The binder covers a surface of a GNAT family acetyltransferase from Bacillaceae made up of an exposed strand edge, the helix beside it and the surrounding loops. All structures and outcomes here come from computer models, and none has been checked by experiment.

Target: MLETEVTFRLAARKDLDSIVAMLSDDILGSQREKYEQPLPETYVQAFEAISADPNNELVVACNGSDIIGVQQITFTPYITHQGGWRATIEGVRTSSSVRGSGVGTQLIKWAIQRAKERGCHLIQLTTDKKSVKLLCNSTLFFLQFNIGISQD

Starting binder: VVVVVIEFKRNGKRYFLLLARLDDDDDDDERFTATVFVDSDDDVVVIDATLVVNKDDTVTIDIELPNDEDILVDVLDILIDDDDDDLLR

Predicted starting complex, target first:
């Protein structure tokens, strides 16, 4: 299969409607987001704050004029690790139309590259406990008592 | 401390995951270290990660940034059961 050419850029104000629509188009998002016309002003105010913050990047993945993925990356200095900077990746979502096509992976690669460019030593993310295979997989835990496990 | 060694294969590379629980009697949080050894060619790349289980049933994952981003993507895929639309909070 030929790969779809996907481009990445910072979101512009014109993208906000499509971003909220995409965030609203899944089970968790539909319970949390309010996609309506006109958009709730809180979305606009948040976008303006993000745009004004050089340490906060709202990134879109595009297929032509279509927004097919979104993520938000923040860069935070810490005193620890001799003044180390960290990149936090949040809100990675892809359009249902491209589910399983590798756009999520490309978003993560973009974020990793941005973290490198900003001099970060560490990437941080938060996910649901259920999503962490090794903490919740009883089958994997059982096999560990017998010897190492090869997966894939 | 419980140490578990698990082998994974991804994209023609062999990954060995060493997962250890940090024994901290004074801390309510559960903490784990994950050391991933990547056997690529004649070299071994080591990636350290820390997993903290938070009170709200989320896991914060801190991963040292390697030079090769494809390795980090594979490590994330090994650690997290992910659909494209459910990757991060």
């Amino acid at each position: 299969m030929l790969e779809t050419e996907v481009t990445f850029r910072l979101a512009a104000r014109k993208d906000l409607d499509s971003i909220v629509a995409m965030l609203s188009d899944d089970i968790l998002g539909s319970q949390r987001e309010k996609y309506e016309q006109p958009l709730p002003e809180t979305y606009v105010q948040a976008f303006e704050a993000i745009s004004a913050d050089p340490n906060n990047e709202l990134v879109v993945a595009c297929n032509g004029s279509d927004i097919i993925g979104v993520q938000q990356i923040t860069f935070t200095p810490y005193i620890t690790h001799q003044g180390g900077w960290r990149a936090t990746i949040e809100g990675v979502r892809t359009s249902s139309s491209v589910r399983g096509s590798g756009v999520g992976t490309q978003l993560i690669k973009w974020a990793i590259q941005r973290a490198k460019e900003r001099g970060c030593h560490l990437i941080q993310l938060t996910t649901d406990k259920k999503s962490v295979k090794l903490l919740c997989n009883s089958t994997l835990f059982f096999l560990q008592f017998n010897i190492g496990i090869s997966q894939d | 401390v419980v140490v578990v060694v698990i082998e994974f294969k991804r994209n023609g590379k062999r990954y060995f995951l060493l997962l250890a629980r940090l024994d901290d009697d004074d801390d309510d949080d559960e903490r784990f270290t994950a050391t991933v050894f990547v056997d690529s060619d004649d070299d071994v790349v080591v990636i350290d990660a820390t997993l903290v289980v938070n009170k709200d049933d989320t896991v914060t994952i801190d991963i040292e940034l390697p030079n090769d981003e494809d390795i980090l993507v594979d490590v994330l895929d090994i650690l997290i059961d992910d659909d494209d639309d459910d990757l991060l909070r």

The binder's fifth strand pairs with the target's strand around I123 to T127, while its helix lies against target K109 and I112. Each step makes replacements in the reference, the best design so far, which changes only when a variant beats it.

Q: What happens with R10M, E69Q and L88H?

A: Predicted affinity holds steady. Binder position 10 no longer puts a positive charge near target K133, but Q69 gives up the salt bridge to target K116. In the tail, H88 leaves target I89, V92, I108 and L125 for R99. Gains and losses may cancel.

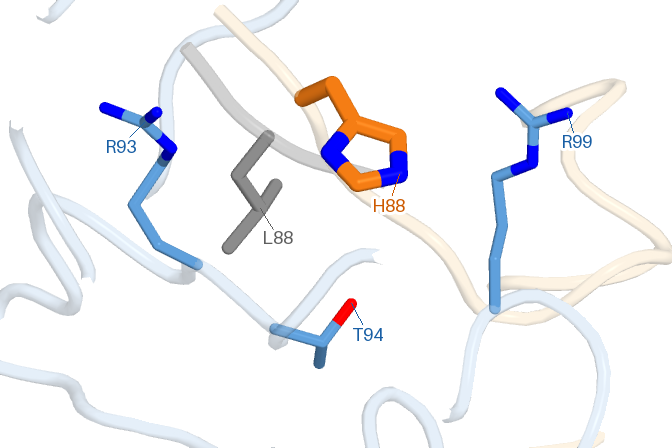
L88H near target R93, T94 and R99, with the old binder laid onto the new pose (old side chain gray, new orange, target residues blue). Only one of the repeated predictions is pictured each time, with dashes for its possible hydrogen bonds; the text counts only contacts that most of the models share.

Q: How do E7K, L17E and V53L fare?

A: They come out behind in the prediction. Binder K7 has no steady contact, and L53 still meets target K129. E17 puts a charge against the nonpolar target L134, a plausible cost, though this step cannot isolate it.

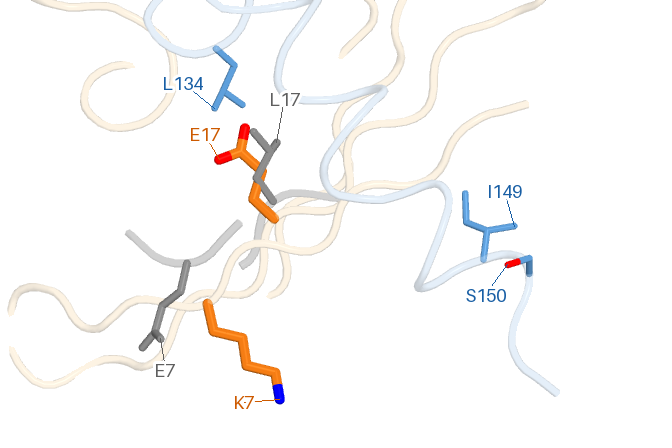
E7K and L17E with target L134, I149 and S150.

Q: What does L65M do?

A: Predicted affinity rises, and this becomes the reference. In the loop after the pairing strand, methionine keeps leucine's contacts with target A115, K116 and I123 and the backbone bond to H121. It adds packing against I112, H121 and L122. A longer, flexible side chain probably fits better between the target's helix and strand.

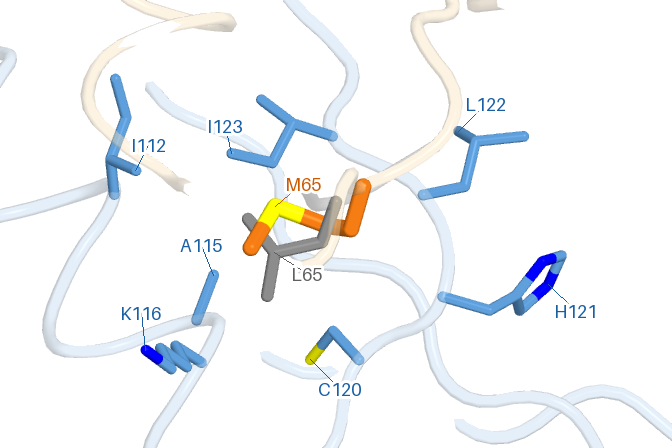
L65M among target I112, A115, K116 and C120 to I123.

Q: Does D62N change anything?

A: It is predicted to be harmless, without improving on the reference. Asparagine still rests against target L122 and Q124 but loses the hydrogen bond to Q124. Neither that bond nor the charge seems essential.

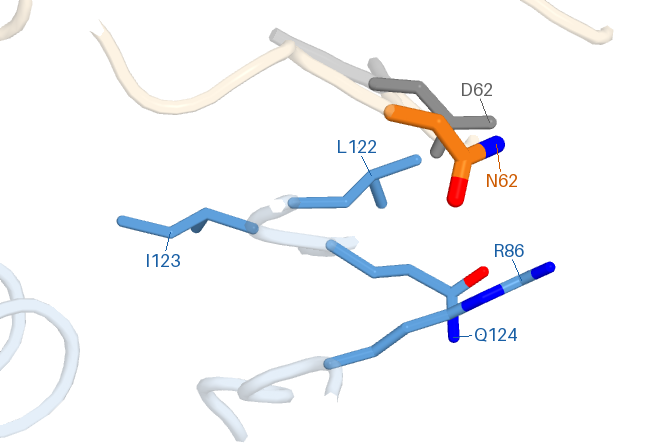
D62N beside target R86, L122, I123 and Q124.

Q: What about I63F with I80A?

A: The pair is expected to hurt badly. Binder F63 keeps the backbone bond to target I123, but binder L72 loses its contact with that residue. A80 only grazes target S131 and K133, and neighboring binder D81 loses its backbone bond to S131. Crowding at the strand and a loosened loop could both contribute.

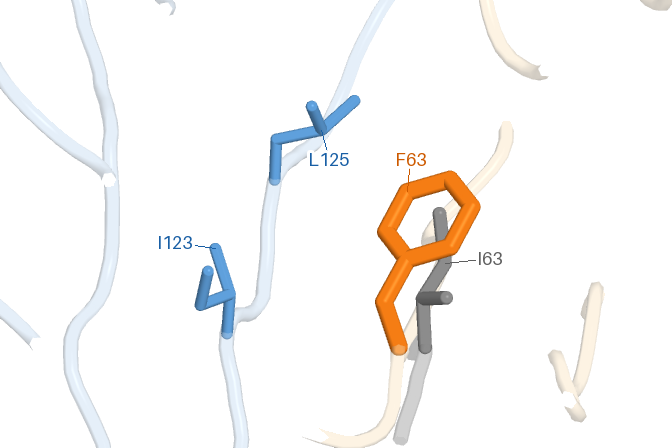
I63F beside target I123 and L125.

Q: Where do D84T and L88F leave us?

A: They come out level in the prediction. Binder position 84 remains at the fringe of the interface. F88 keeps target V92, I108 and L125 and adds E90 and T127. It also gains a backbone bond to G91, but binder R89 loses its own, so this may be mostly an exchange.

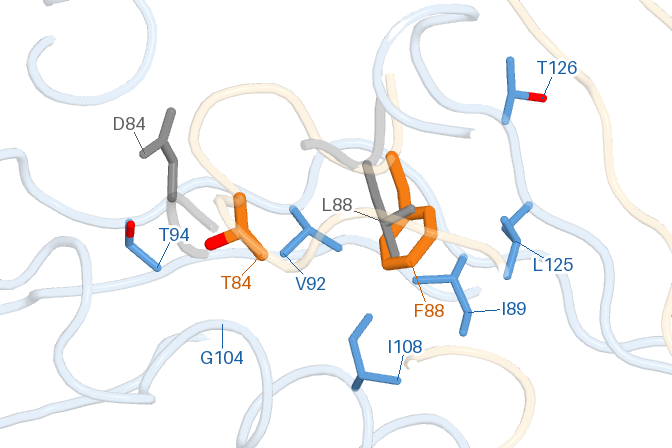
L88F and D84T near target I89, V92, I108 and L125.

Q: What follows from F32L and V59I?

A: Predicted affinity falls. Binder L32 retains target L135 but no longer reaches F141, while I59 has the same partners as valine. Lost aromatic packing or a tight fit for the extra carbon could be responsible.

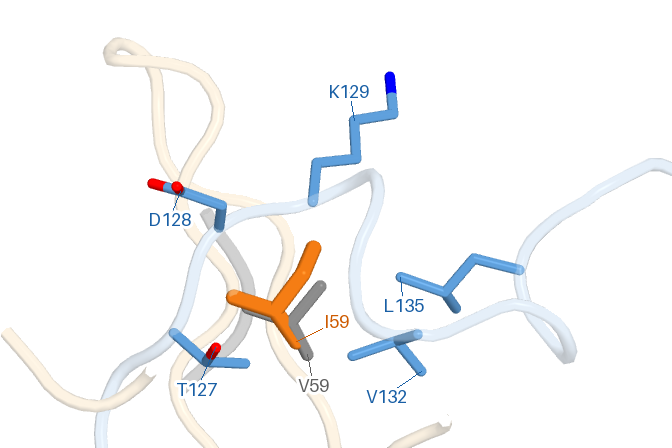
V59I among target T127, K129, V132 and L135.

Q: How does the binder take L72S, L79W and D84E?

A: It comes out far behind in the prediction, and the model cannot place it reliably. Binder L72 had lain against target I112 and I123, whereas the other two positions made only glancing contact. Losing that nonpolar support is a likely cause, though the bulky tryptophan may also interfere.

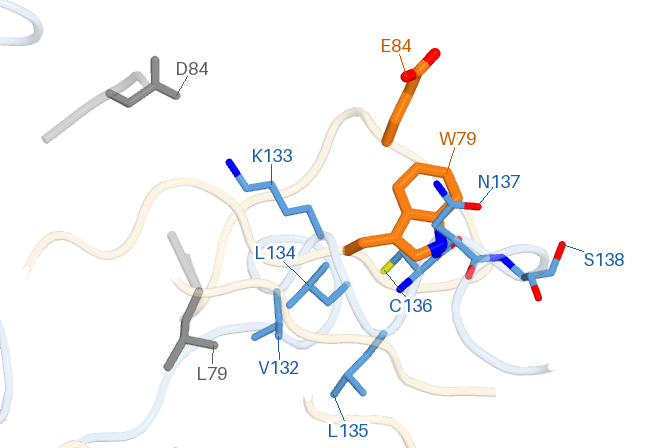
L79W and D84E near target V132 to S138, with the variant laid onto the earlier design's pose.

Q: And D86E, L87T and R89Y in the tail?

A: Together they are predicted to be harmless. Binder position 86 loses a salt bridge to target R99, but also an unfavorable approach to D26. T87 and Y89 trade backbone bonds for packing against target R93 and D128. The tail seems able to settle in several comparable ways.

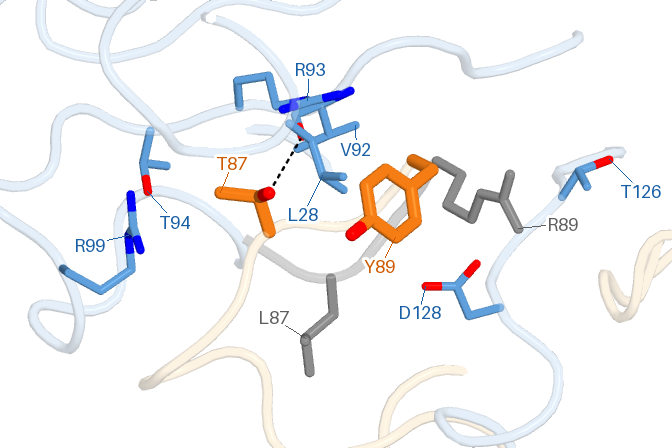
R89Y and L87T near target V92, R93, T126 and D128.

Q: What do T60L, E64K and E69L bring?

A: They are expected to hurt. Binder L60 cannot make threonine's hydrogen bond to target T126, L69 cannot form the salt bridge to K116, and K64 hardly reaches H121. Since step 1 tolerates losing that bridge, position 60 is a reasonable suspect.

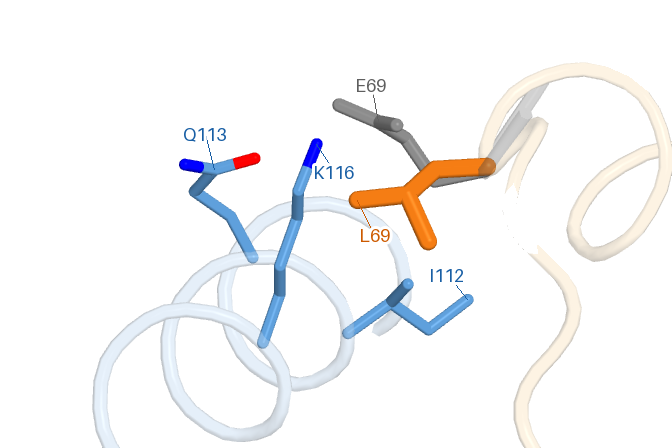
E69L beside target I112, Q113 and K116.

Q: What does I63F do alone?

A: It is predicted to be harmful. The ring gains contact with target L125, but binder M65 loses target K116 and binder L72 loses I123, as though the extra bulk displaces its neighbors. The drop is smaller than in step 5, suggesting that I80A adds to the damage there.

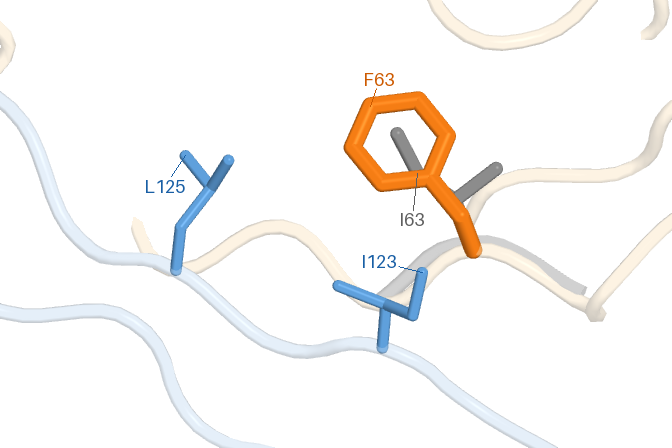
I63F with target I123 and L125.

Q: How about L18I and E64A?

A: This variant comes out behind in the prediction. Binder position 18 has no steady target contact, and position 64 only brushes H121 before and after. Binder L72 loses target I123, but the contacts offer no clear explanation.

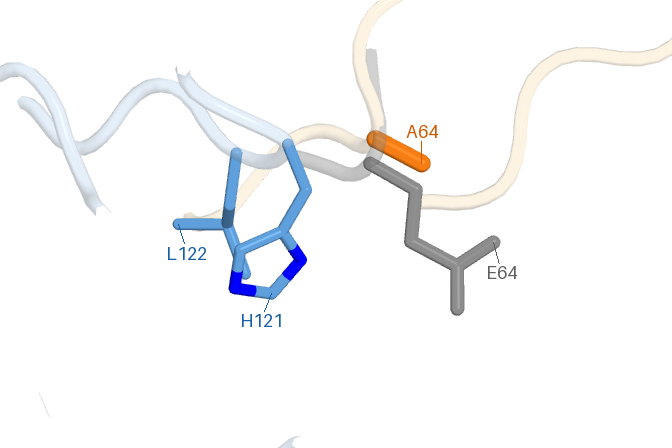
E64A near target H121 and L122.

Q: Does L87N matter?

A: Predicted affinity stays about the same. The binder's bond to target T127 comes from its backbone, so it survives the replacement. Nearby contacts reshuffle, and leucine's side chain appears dispensable.

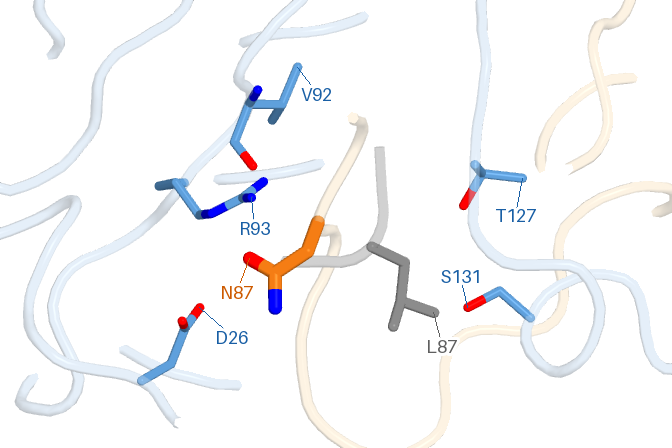
L87N near target V92, R93, T127 and S131.

Q: What comes of V2D, V4R and E69N?

A: They are expected to help, and the variant becomes the reference. On the binder's first strand, D2 meets target F142. R4 leaves target L143 to lie along L140, F141 and F142 and bond to the backbone of L134. N69 swaps the salt bridge to K116 for a hydrogen bond to Q113. Any of the three could supply the gain.

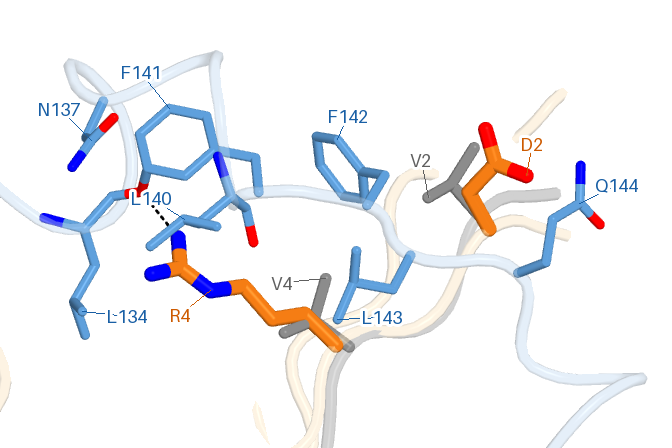
V4R and V2D near target L134 and L140 to Q144.

Q: What is the effect of R4M with D86Y?

A: The pair comes out ahead in the prediction and is carried forward. Binder M4 gives up arginine's contacts, merely skimming target F142. Y86 packs against target I108, which binder L88 now leaves, where aspartate had only brushed T94 and R99. An aromatic ring suits that nonpolar spot and may explain the gain, though neither replacement is tried alone.

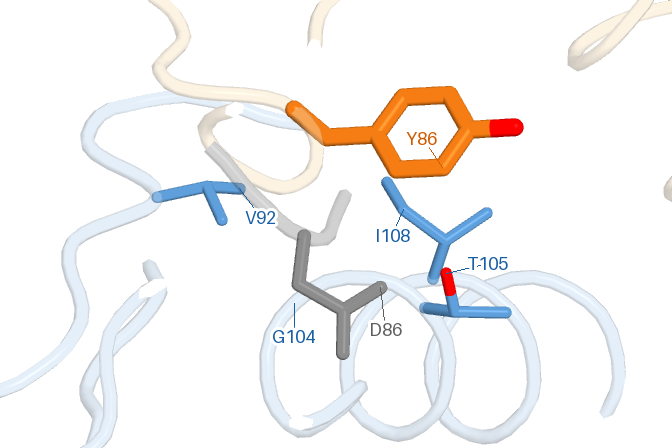
D86Y near target V92, G104, T105 and I108, with the old binder laid onto the new pose.

Q: How do M65W, L72K and D82E turn out?

A: Predicted affinity falls sharply, and no dependable pose emerges. The replacements put a large ring where methionine fitted against target A115 and I123, put a charge where leucine met I112, and lengthen the side chain that bonded to S131. As in step 8, losing binder L72 is suspect but unproven.

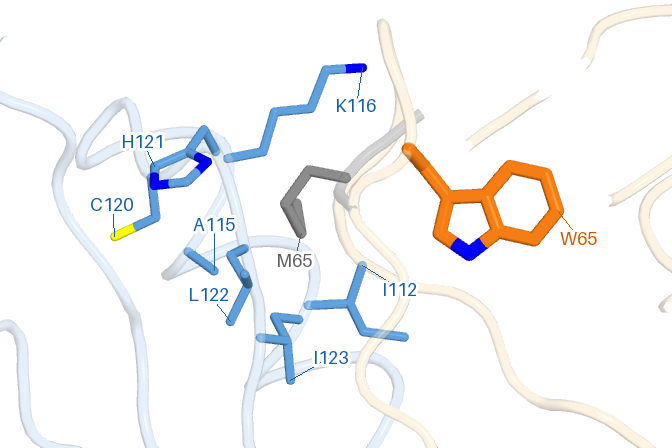
M65W by target I112, A115, K116 and C120 to I123, with the variant laid onto the earlier design's pose.

Q: What happens when D57G accompanies I63F?

A: The combination is predicted to be harmful. Both binder positions keep their backbone bonds, to target K129 and I123, and the ring packs against I123 and L125. This is in line with I63F alone, though glycine may also loosen the strand.

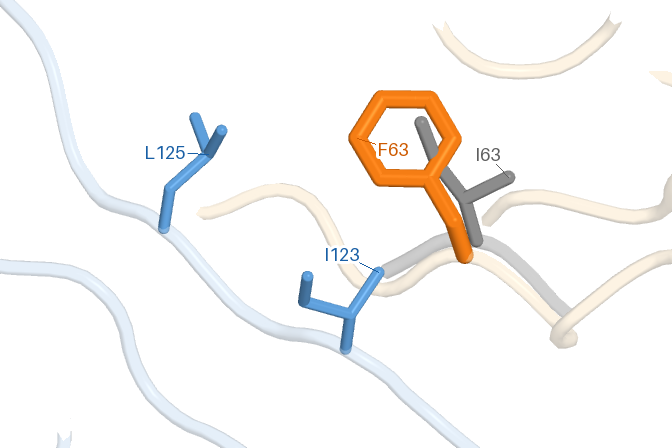
I63F next to target I123 and L125.

Q: What does V59A do?

A: It is expected to hurt. Alanine keeps the backbone bond to target T127 and the contact with K129, but cannot reach V132 or L135. A new salt bridge from binder D57 to target K129 apparently fails to repay the lost nonpolar packing.

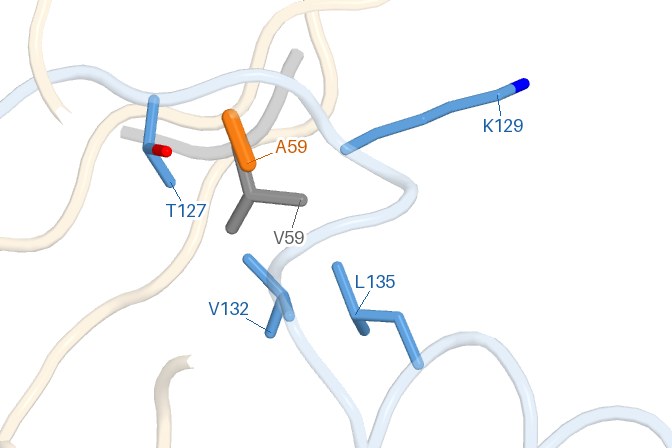
V59A with target T127, K129, V132 and L135.

The best design is the reference from step 15, carrying V2D, V4M, L65M, E69N and D86Y. It comes out far ahead of the start in the prediction, with a confidently modelled interface.

Final binder: VDVMVIEFKRNGKRYFLLLARLDDDDDDDERFTATVFVDSDDDVVVIDATLVVNKDDTVTIDIEMPNDNDILVDVLDILIDDDDDYLLR

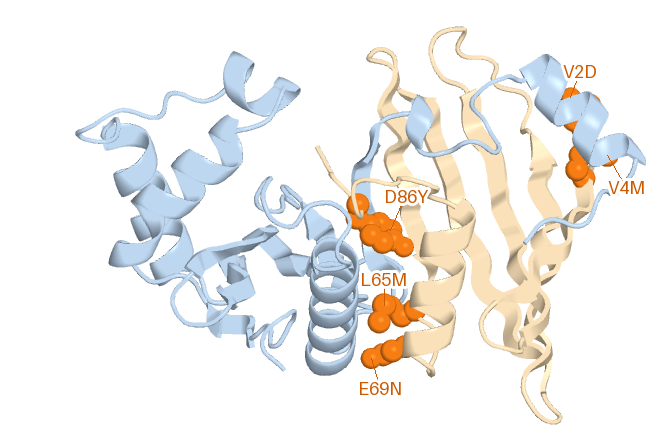
The final complex, with the target pale blue, the binder pale orange and side chains that differ from the start as orange spheres.

The predictions favor a binder whose positions 57 to 65 pair backbone to backbone with the target from K129 to H121. Along that stretch they favor valine at 59 to reach target V132 and L135, a hydrogen-bonding threonine at 60, isoleucine over phenylalanine at 63, and flexible methionine at 65.

Evidence from combined replacements also favors nonpolar side chains at binder positions 17, 32, 72 and 80, asparagine at 69 and tyrosine at 86 against target I108. Position 62 and much of the tail appear more forgiving. The models argue against shrinking 59, enlarging 63, or placing polar or charged side chains against target I112 and L134 where binder L72 and L17 now sit.